The target was the UPF0250 protein DEQ32_07065 from Gammaproteobacteria.

Target sequence: MNELEAPNISFPCDYPIKVVGDTRAGLHEDVYEIVLKHDPSLTTDKVSQRTSRKGNFISISFMLRAVGQEQLEALFDDLKKLEAVRMVL

Starting nanobody sequence, numbered sequentially like the target: QVQLQESGGGLVQAGGSLRLSCAASGYTFLIDDTAWYRQAPGKEREFVAAIAKGGSTNYADSVKGRFTISRDNAKNTVYLQMNSLKPEDTAVYYCAALERDGGSLYDYWGQGTQVTVSS

Backbone model:
Amino acid sequence: MNELEAPNISFPCDYPIKVVGDTRAGLHEDVYEIVLKHDPSLTTDKVSQRTSRKGNFISISFMLRAVGQEQLEALFDDLKKLEAVRMVL
Amino acid sequence: QVQLQESGGGLVQAGGSLRLSCAASGYTFLIDDTAWYRQAPGKEREFVAAIAKGGSTNYADSVKGRFTISRDNAKNTVYLQMNSLKPEDTAVYYCAALERDGGSLYDYWGQGTQVTVSS
């Protein structure tokens, strides 16, 4: 709940999420695999990334098929466990 | 160009407390997503804590329960409150910020502030 507004969301919905992490090999793939566990409909065309200008950070953006508040909370917790992930928005 | 400035470092005995500050020097505060990192001599830089624009926080396991990151919107400043300090917390502490503009992602870093924790 701290990372999400008070819910007025009707599920299911398309929910935009952004992950910011330290640049390192494999982070995009690790994030993708975690999100796929929570949303089996995820495809690569729903995911994009940007590297910061100095190269220190990656921002990974994706559109989640959100089906419930518990799913969102579990996903955020799983993403934060990755050692290179700094923020989930 | 935005410049971040850390302050509040110093020498403290183990068990003590310090509060670090990070502010944008000479400009309107641009720190939307801010993180603290630290680097001890001979080691790689490591993550300490982060605060997102919306206020959610993340901490390295080594500092959870001892350090608190916060933002003061009135002063456009991000703080790192460090309690129960240990000698292994000795390092130069850097703040970093991200700015999103026109599809680009800009990273800014401060000069660092020394924290020394004596046993």

Every structure and binding outcome described here was predicted by computation, and none was measured.

## Round 1: Ala50, Leu98 and Asp107

The first nanobody variant combined Ala50→Tyr in CDR2 with Leu98→Met and Asp107→Leu in CDR3. Ala50 had rested against target Met87, and Leu98 against target Val20 and Phe57. Asp107 had hydrogen-bonded to Ser52, Asn56 and the Lys54 backbone in a target loop. The combination was predicted to be strongly deleterious. No reliable binding geometry emerged, and no single replacement could be blamed.

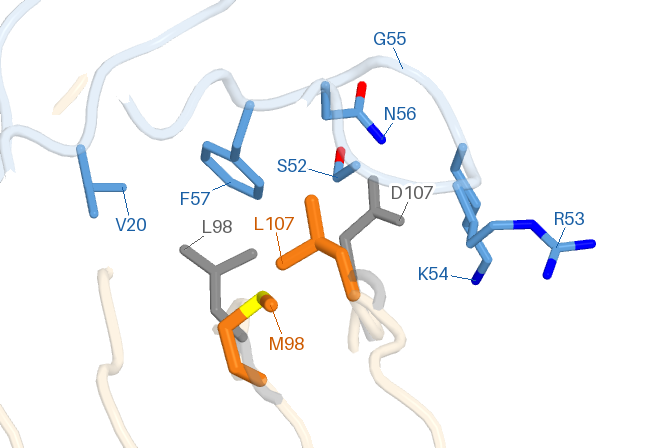
Asp107→Leu and Leu98→Met overlaid on the earlier pose, with old side chains gray, new ones orange and target residues, including Val20, Ser52 and Phe57, blue. Each close-up shows one of several predicted models, with close polar atoms joined by dashes; the text follows the consensus of the predictions, so the two can differ.

## Round 2: Asp107

Asp107→Gln altered only the residue bonded to that loop. It was expected to reduce affinity sharply, and the complex could not be modelled with confidence. Glutamine is polar but longer and uncharged, which suggested that the loop's hydrogen-bond donors suited a short carboxylate.

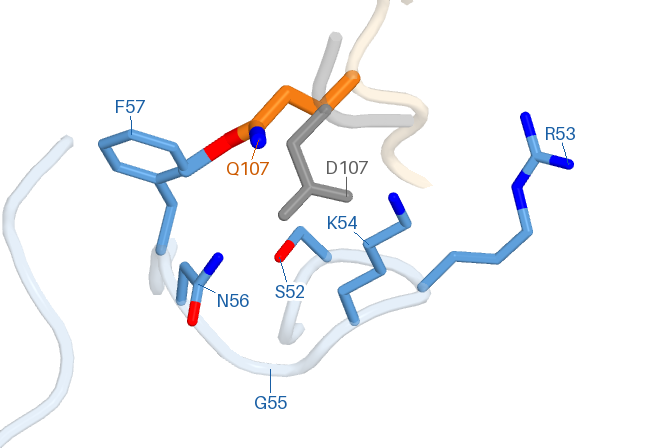
Asp107→Gln beside target residues Ser52 to Phe57.

## Round 3: Leu98, Leu105 and Asp107

Leu98→Phe and Leu105→Val accompanied Asp107→Leu. Leu105 had lain against target Ser52 and shared a backbone hydrogen bond with target Arg53. A large loss of affinity was predicted. The binder's placement was uncertain, although removing the aspartate may have sufficed to cause the loss.

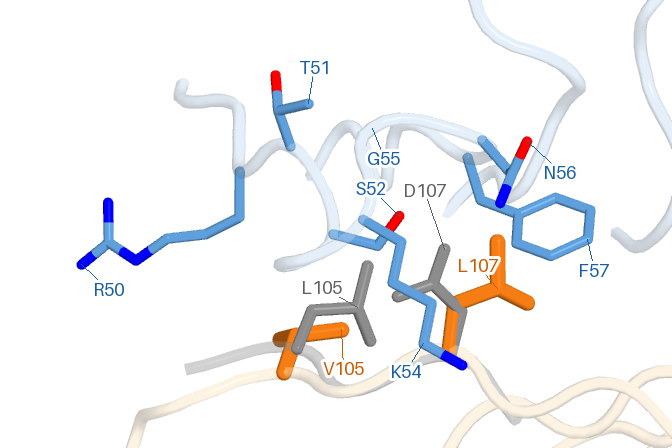
Asp107→Leu and Leu105→Val superimposed on the earlier pose near target Arg50, Ser52 and Asn56.

## Round 4: Ser56

Ser56→Asn changed a CDR2 residue that had only grazed target Val88. It was predicted to be neutral and was not retained. The asparagine formed a hydrogen bond to the Val88 backbone, perhaps merely exchanging a bond to water for one of similar value.

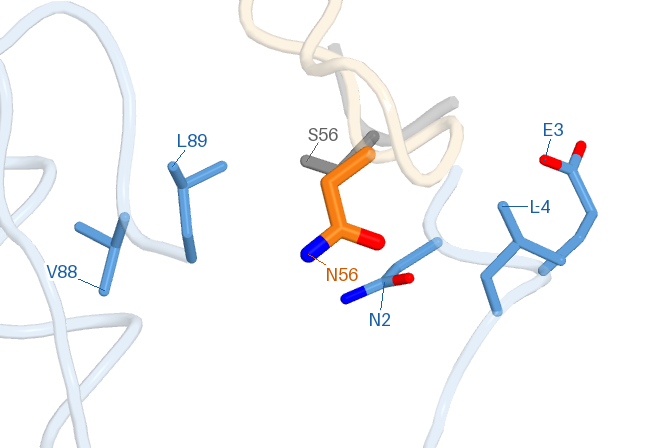
Ser56→Asn with target Val88, Leu89 and Asn2 to Leu4.

## Round 5: Gly103 and Tyr108

Gly103→Tyr and Tyr108→Asp both fell in CDR3. The glycine backbone had hydrogen-bonded to target Arg50, while the tyrosine had brushed target Lys54. The pair was predicted to be highly deleterious. Without a dependable model of the complex, a change in CDR3 shape remained only a possible explanation.

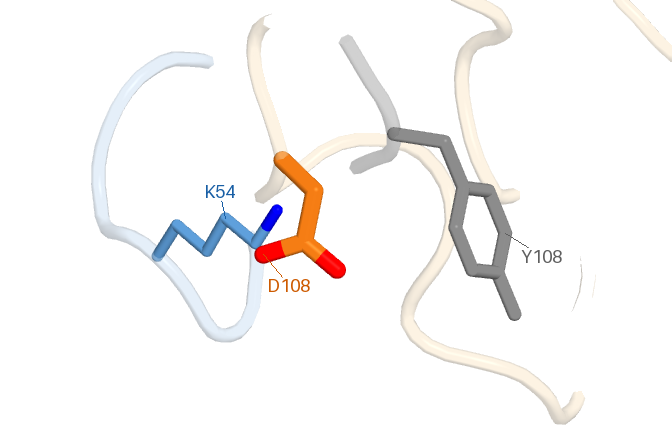
Tyr108→Asp placed on the earlier pose beside target Lys54.

## Round 6: Leu98

Leu98→Ile reshaped the side chain that met target Val20 and Phe57. It was expected to reduce affinity and yielded no trustworthy bound structure. Because the two isomers are similarly hydrophobic, branching closer to the backbone probably fitted this site less well.

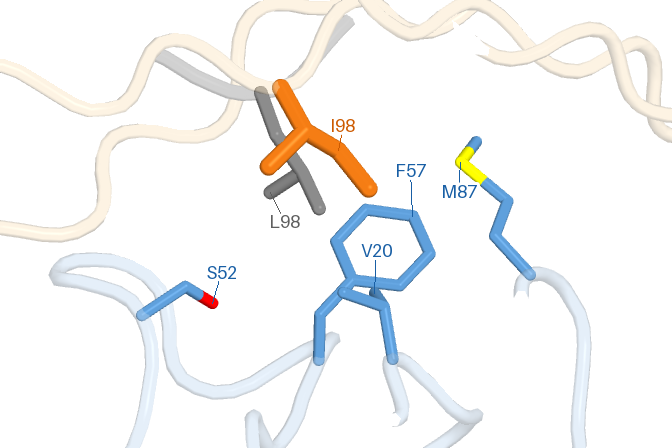
Leu98→Ile near target Val20, Phe57 and Met87.

## Round 7: Asn58 and Asp107

Asn58→Tyr was paired with Asp107→Ser. From CDR2, Asn58 had hydrogen-bonded to the backbone of target Val85 and Arg86. Predicted affinity fell steeply. New contacts could not be assigned, but the pair may have disturbed two separate polar attachments.

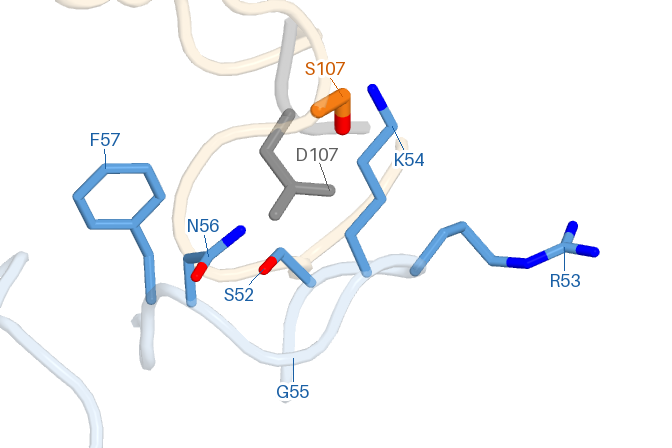
Asp107→Ser overlaid on the earlier pose beside target Ser52 to Phe57.

## Round 8: Thr34, Leu98 and Asp107

Thr34→Arg, at a CDR1 position in marginal contact with target Met87, joined Leu98→Ile and Asp107→Ser. The set was predicted to be strongly deleterious, so the starting sequence remained the working design. No clear binding mode was found. The isoleucine, already unfavorable alone, probably compounded the loss of the aspartate.

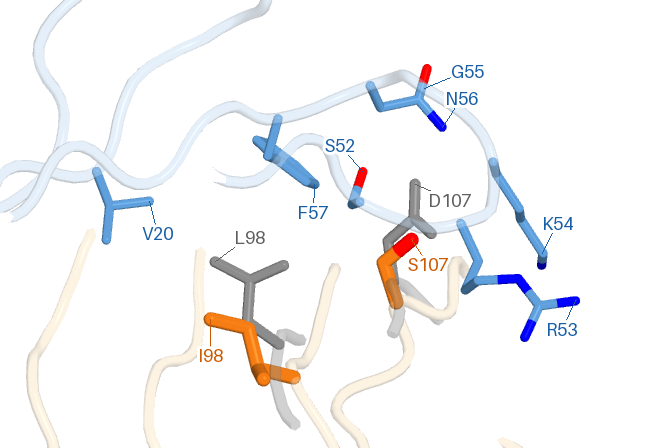
Asp107→Ser and Leu98→Ile mapped onto the earlier pose near target Val20, Ser52 and Phe57.

## Round 9: Arg100

Arg100→Asp reversed the charge of a CDR3 residue that had pressed against target Lys18. The replacement was expected to enhance affinity and entered the working design. Asp100 formed salt bridges with target Lys18 and Arg50, so the gain likely came from turning repulsion between positive charges into attraction.

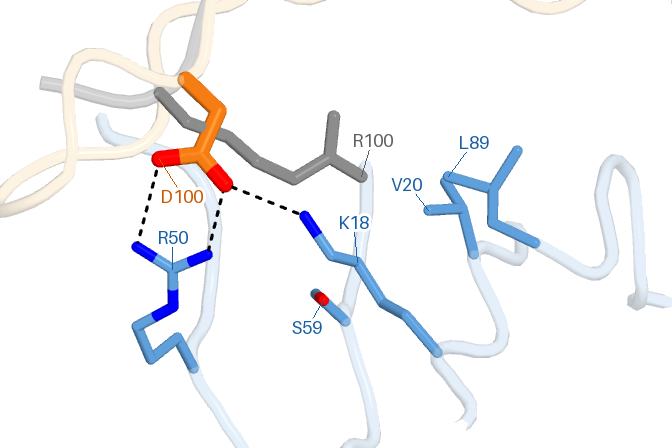
Arg100→Asp with target Lys18, Arg50 and their neighbors.

## Round 10: Thr34, Asp100 and Asp107

Thr34→Leu, Asp100→Trp and Asp107→Phe put hydrophobic groups at the light contact with target Met87, the new salt bridges and the target loop, respectively. They were expected to reduce affinity greatly. The bound arrangement was unresolved, but neither aromatic residue could plausibly reproduce a carboxylate's interactions.

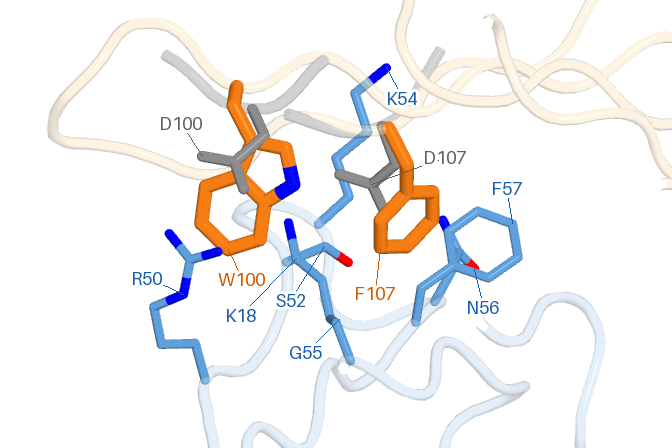
Asp107→Phe and Asp100→Trp superimposed on the earlier pose near target Lys18, Arg50 and Asn56.

## Round 11: Asp100, Leu105 and Asp107

Asp100→Glu lengthened the salt-bridging residue, alongside Leu105→Lys and Asp107→Ile. In the working design, Leu105 had touched target Arg50 and Ser52. The variant was predicted to be severely deleterious and could not be positioned reliably. Besides the missing Asp107, a lysine near target Arg50 may have been unfavorable.

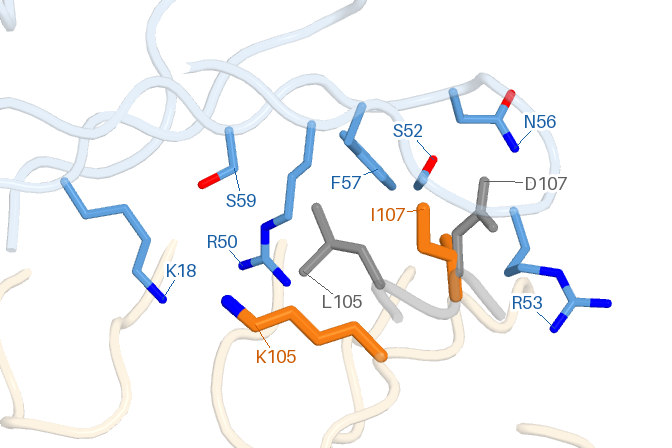
Asp107→Ile and Leu105→Lys placed on the earlier pose near target Arg50, Ser52 and Asn56.

## Round 12: Asp32, Gly103 and Ser104

Asp32→Glu, Gly103→Leu and Ser104→Gln altered peripheral residues. Asp32 had lacked a stable partner, Gly103 by then only skimmed target Arg50, and Ser104 had lightly touched target Arg50 and Arg53. The set was predicted to be beneficial, and all three were carried forward.

Gln104 lay against target Arg53 and hydrogen-bonded to it, the Leu103 backbone bonded to target Arg50, and Glu32 remained unengaged. Elsewhere, binder Ser56 gained a hydrogen bond to target Lys80. Glutamine's longer reach offered a plausible explanation, although its contribution was not isolated.

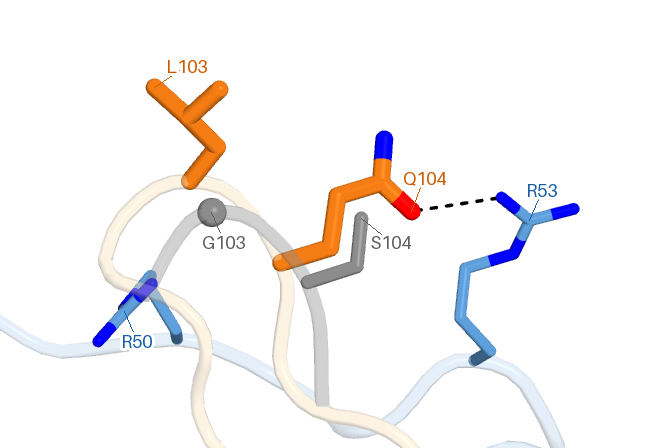
Ser104→Gln and Gly103→Leu beside target Arg50 and Arg53.

## Round 13: Thr34, Ala52 and Asp107

Thr34→Asn and Ala52→Phe were combined with the charge-preserving Asp107→Glu. Binder Ala52 had contacted target Leu89. Together they were expected to reduce affinity substantially.

Glu107 still hydrogen-bonded to target Ser52 and Asn56, but bonded to the backbone of Asn56 instead of Lys54. Phe52 met target Arg86 and Met87, Asn34 had no lasting contact, and binder Ala50 lost its contact with Met87. Either crowding by the ring or the longer acid could have been responsible.

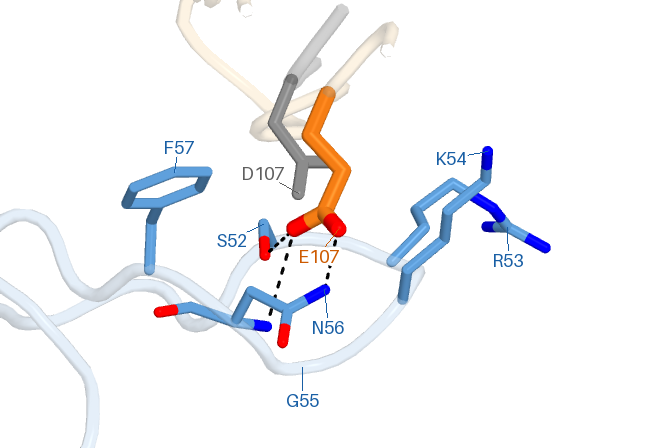
Asp107→Glu with target Ser52, Lys54, Asn56 and Phe57.

## Round 14: Thr34, Asp100 and Leu105

Thr34→Gln accompanied Asp100→Tyr, at the salt-bridging position, and Leu105→Tyr, where leucine had contacted target Ser52 and Ser59. The combination was predicted to be deleterious. Tyr105 preserved the backbone bond to target Arg53 and added a hydrogen bond to target Lys18, but Tyr100 only grazed target Arg50. Binder Asp33 exchanged its contacts with target Met87 and Leu89 for a salt bridge to Arg86. Losing the Asp100 salt bridges probably helped outweigh these additions.

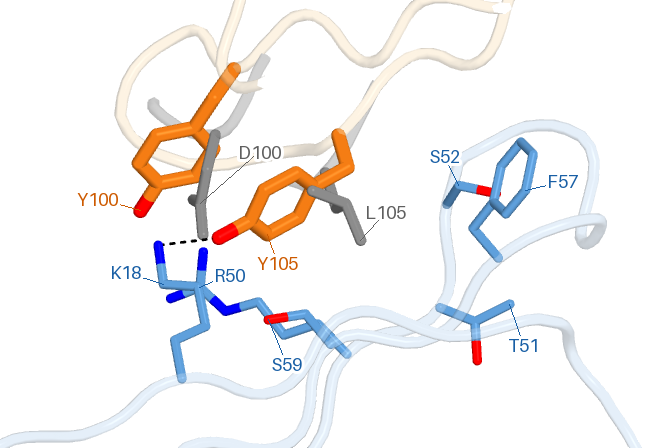
Leu105→Tyr and Asp100→Tyr near target Lys18, Arg50, Ser52 and Ser59.

## Round 15: Asp33 and Tyr106

Asp33→Met in CDR1 was paired with Tyr106→Asp in CDR3. Asp33 had rested on target Met87 and Leu89, and Tyr106 on target Arg53. The pair was expected to enhance affinity greatly and joined the working design.

Met33 nestled among target Val20, Phe57, Arg86 and Met87, while Asp106 added a salt bridge to its contact with Arg53. Binder Glu32 now paired with target Lys18 and touched Leu89, although some CDR2 contacts were lost. Replacing a charge on a largely hydrophobic patch and placing an acid beside an arginine could both have contributed.

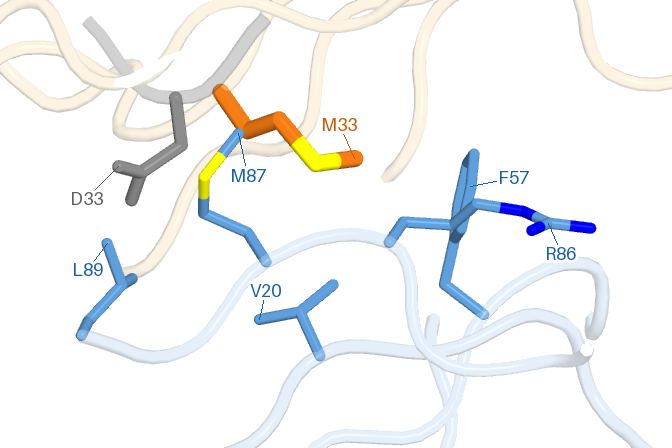
Asp33→Met among target Val20, Phe57, Arg86, Met87 and Leu89.

## Round 16: Glu32

Glu32→Asp shortened the residue now engaging target Lys18 and Leu89. It was predicted to be neutral, and glutamate was kept. Aspartate maintained both interactions, suggesting that either acid could serve, even though binder Asn58 and Asp107 lost hydrogen bonds to target Val85 and Lys54, respectively.

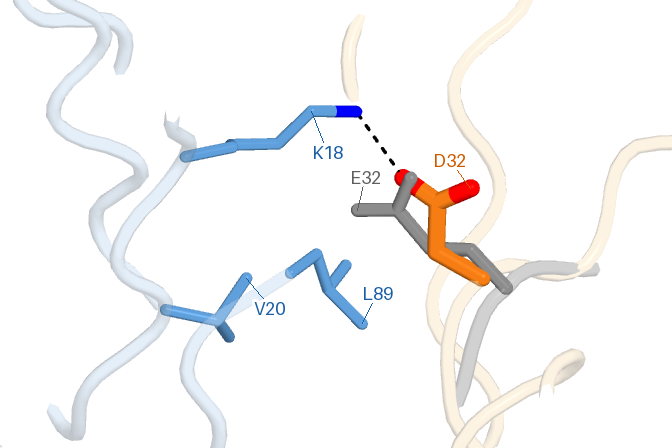
Glu32→Asp near target Lys18, Val20 and Leu89.

## Interface preferences

The best design was the one from round 15, with a predicted affinity far above that of the start. It carried Asp32→Glu, Asp33→Met, Arg100→Asp, Gly103→Leu, Ser104→Gln and Tyr106→Asp.

Final nanobody sequence: QVQLQESGGGLVQAGGSLRLSCAASGYTFLIEMTAWYRQAPGKEREFVAAIAKGGSTNYADSVKGRFTISRDNAKNTVYLQMNSLKPEDTAVYYCAALEDDGLQLDDYWGQGTQVTVSS

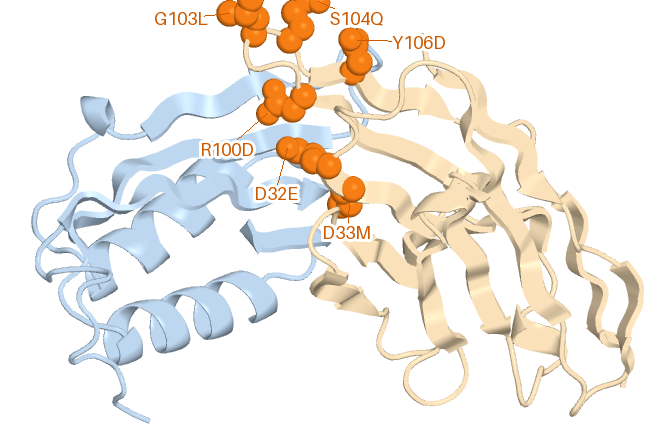
The final complex, with the target pale blue, the binder pale orange and side chains differing from the start as orange spheres.

The predictions favored a hydrophobic center bordered by acidic residues. Binder Met33 and Leu98 covered target Val20 and Phe57, with binder Tyr37, Ala96 and Trp109 also meeting Phe57. Acids at binder positions 32, 100 and 106 complemented target Lys18, Arg50 and Arg53, the evidence being most direct for Asp100. Hydrogen bonds tied binder Tyr37 to target Asp22, binder Asn58 to the target backbone at Val85 and Arg86, and the binder's Leu105 backbone to target Arg53.

The predictions also favored keeping Asp107 against the target loop from Ser52 to Asn56. Every variant lacking it fared far worse, although only glutamine was tested alone. They argued against isoleucine at position 98, arginine at position 100 and, less directly, aromatic residues in place of Asp100.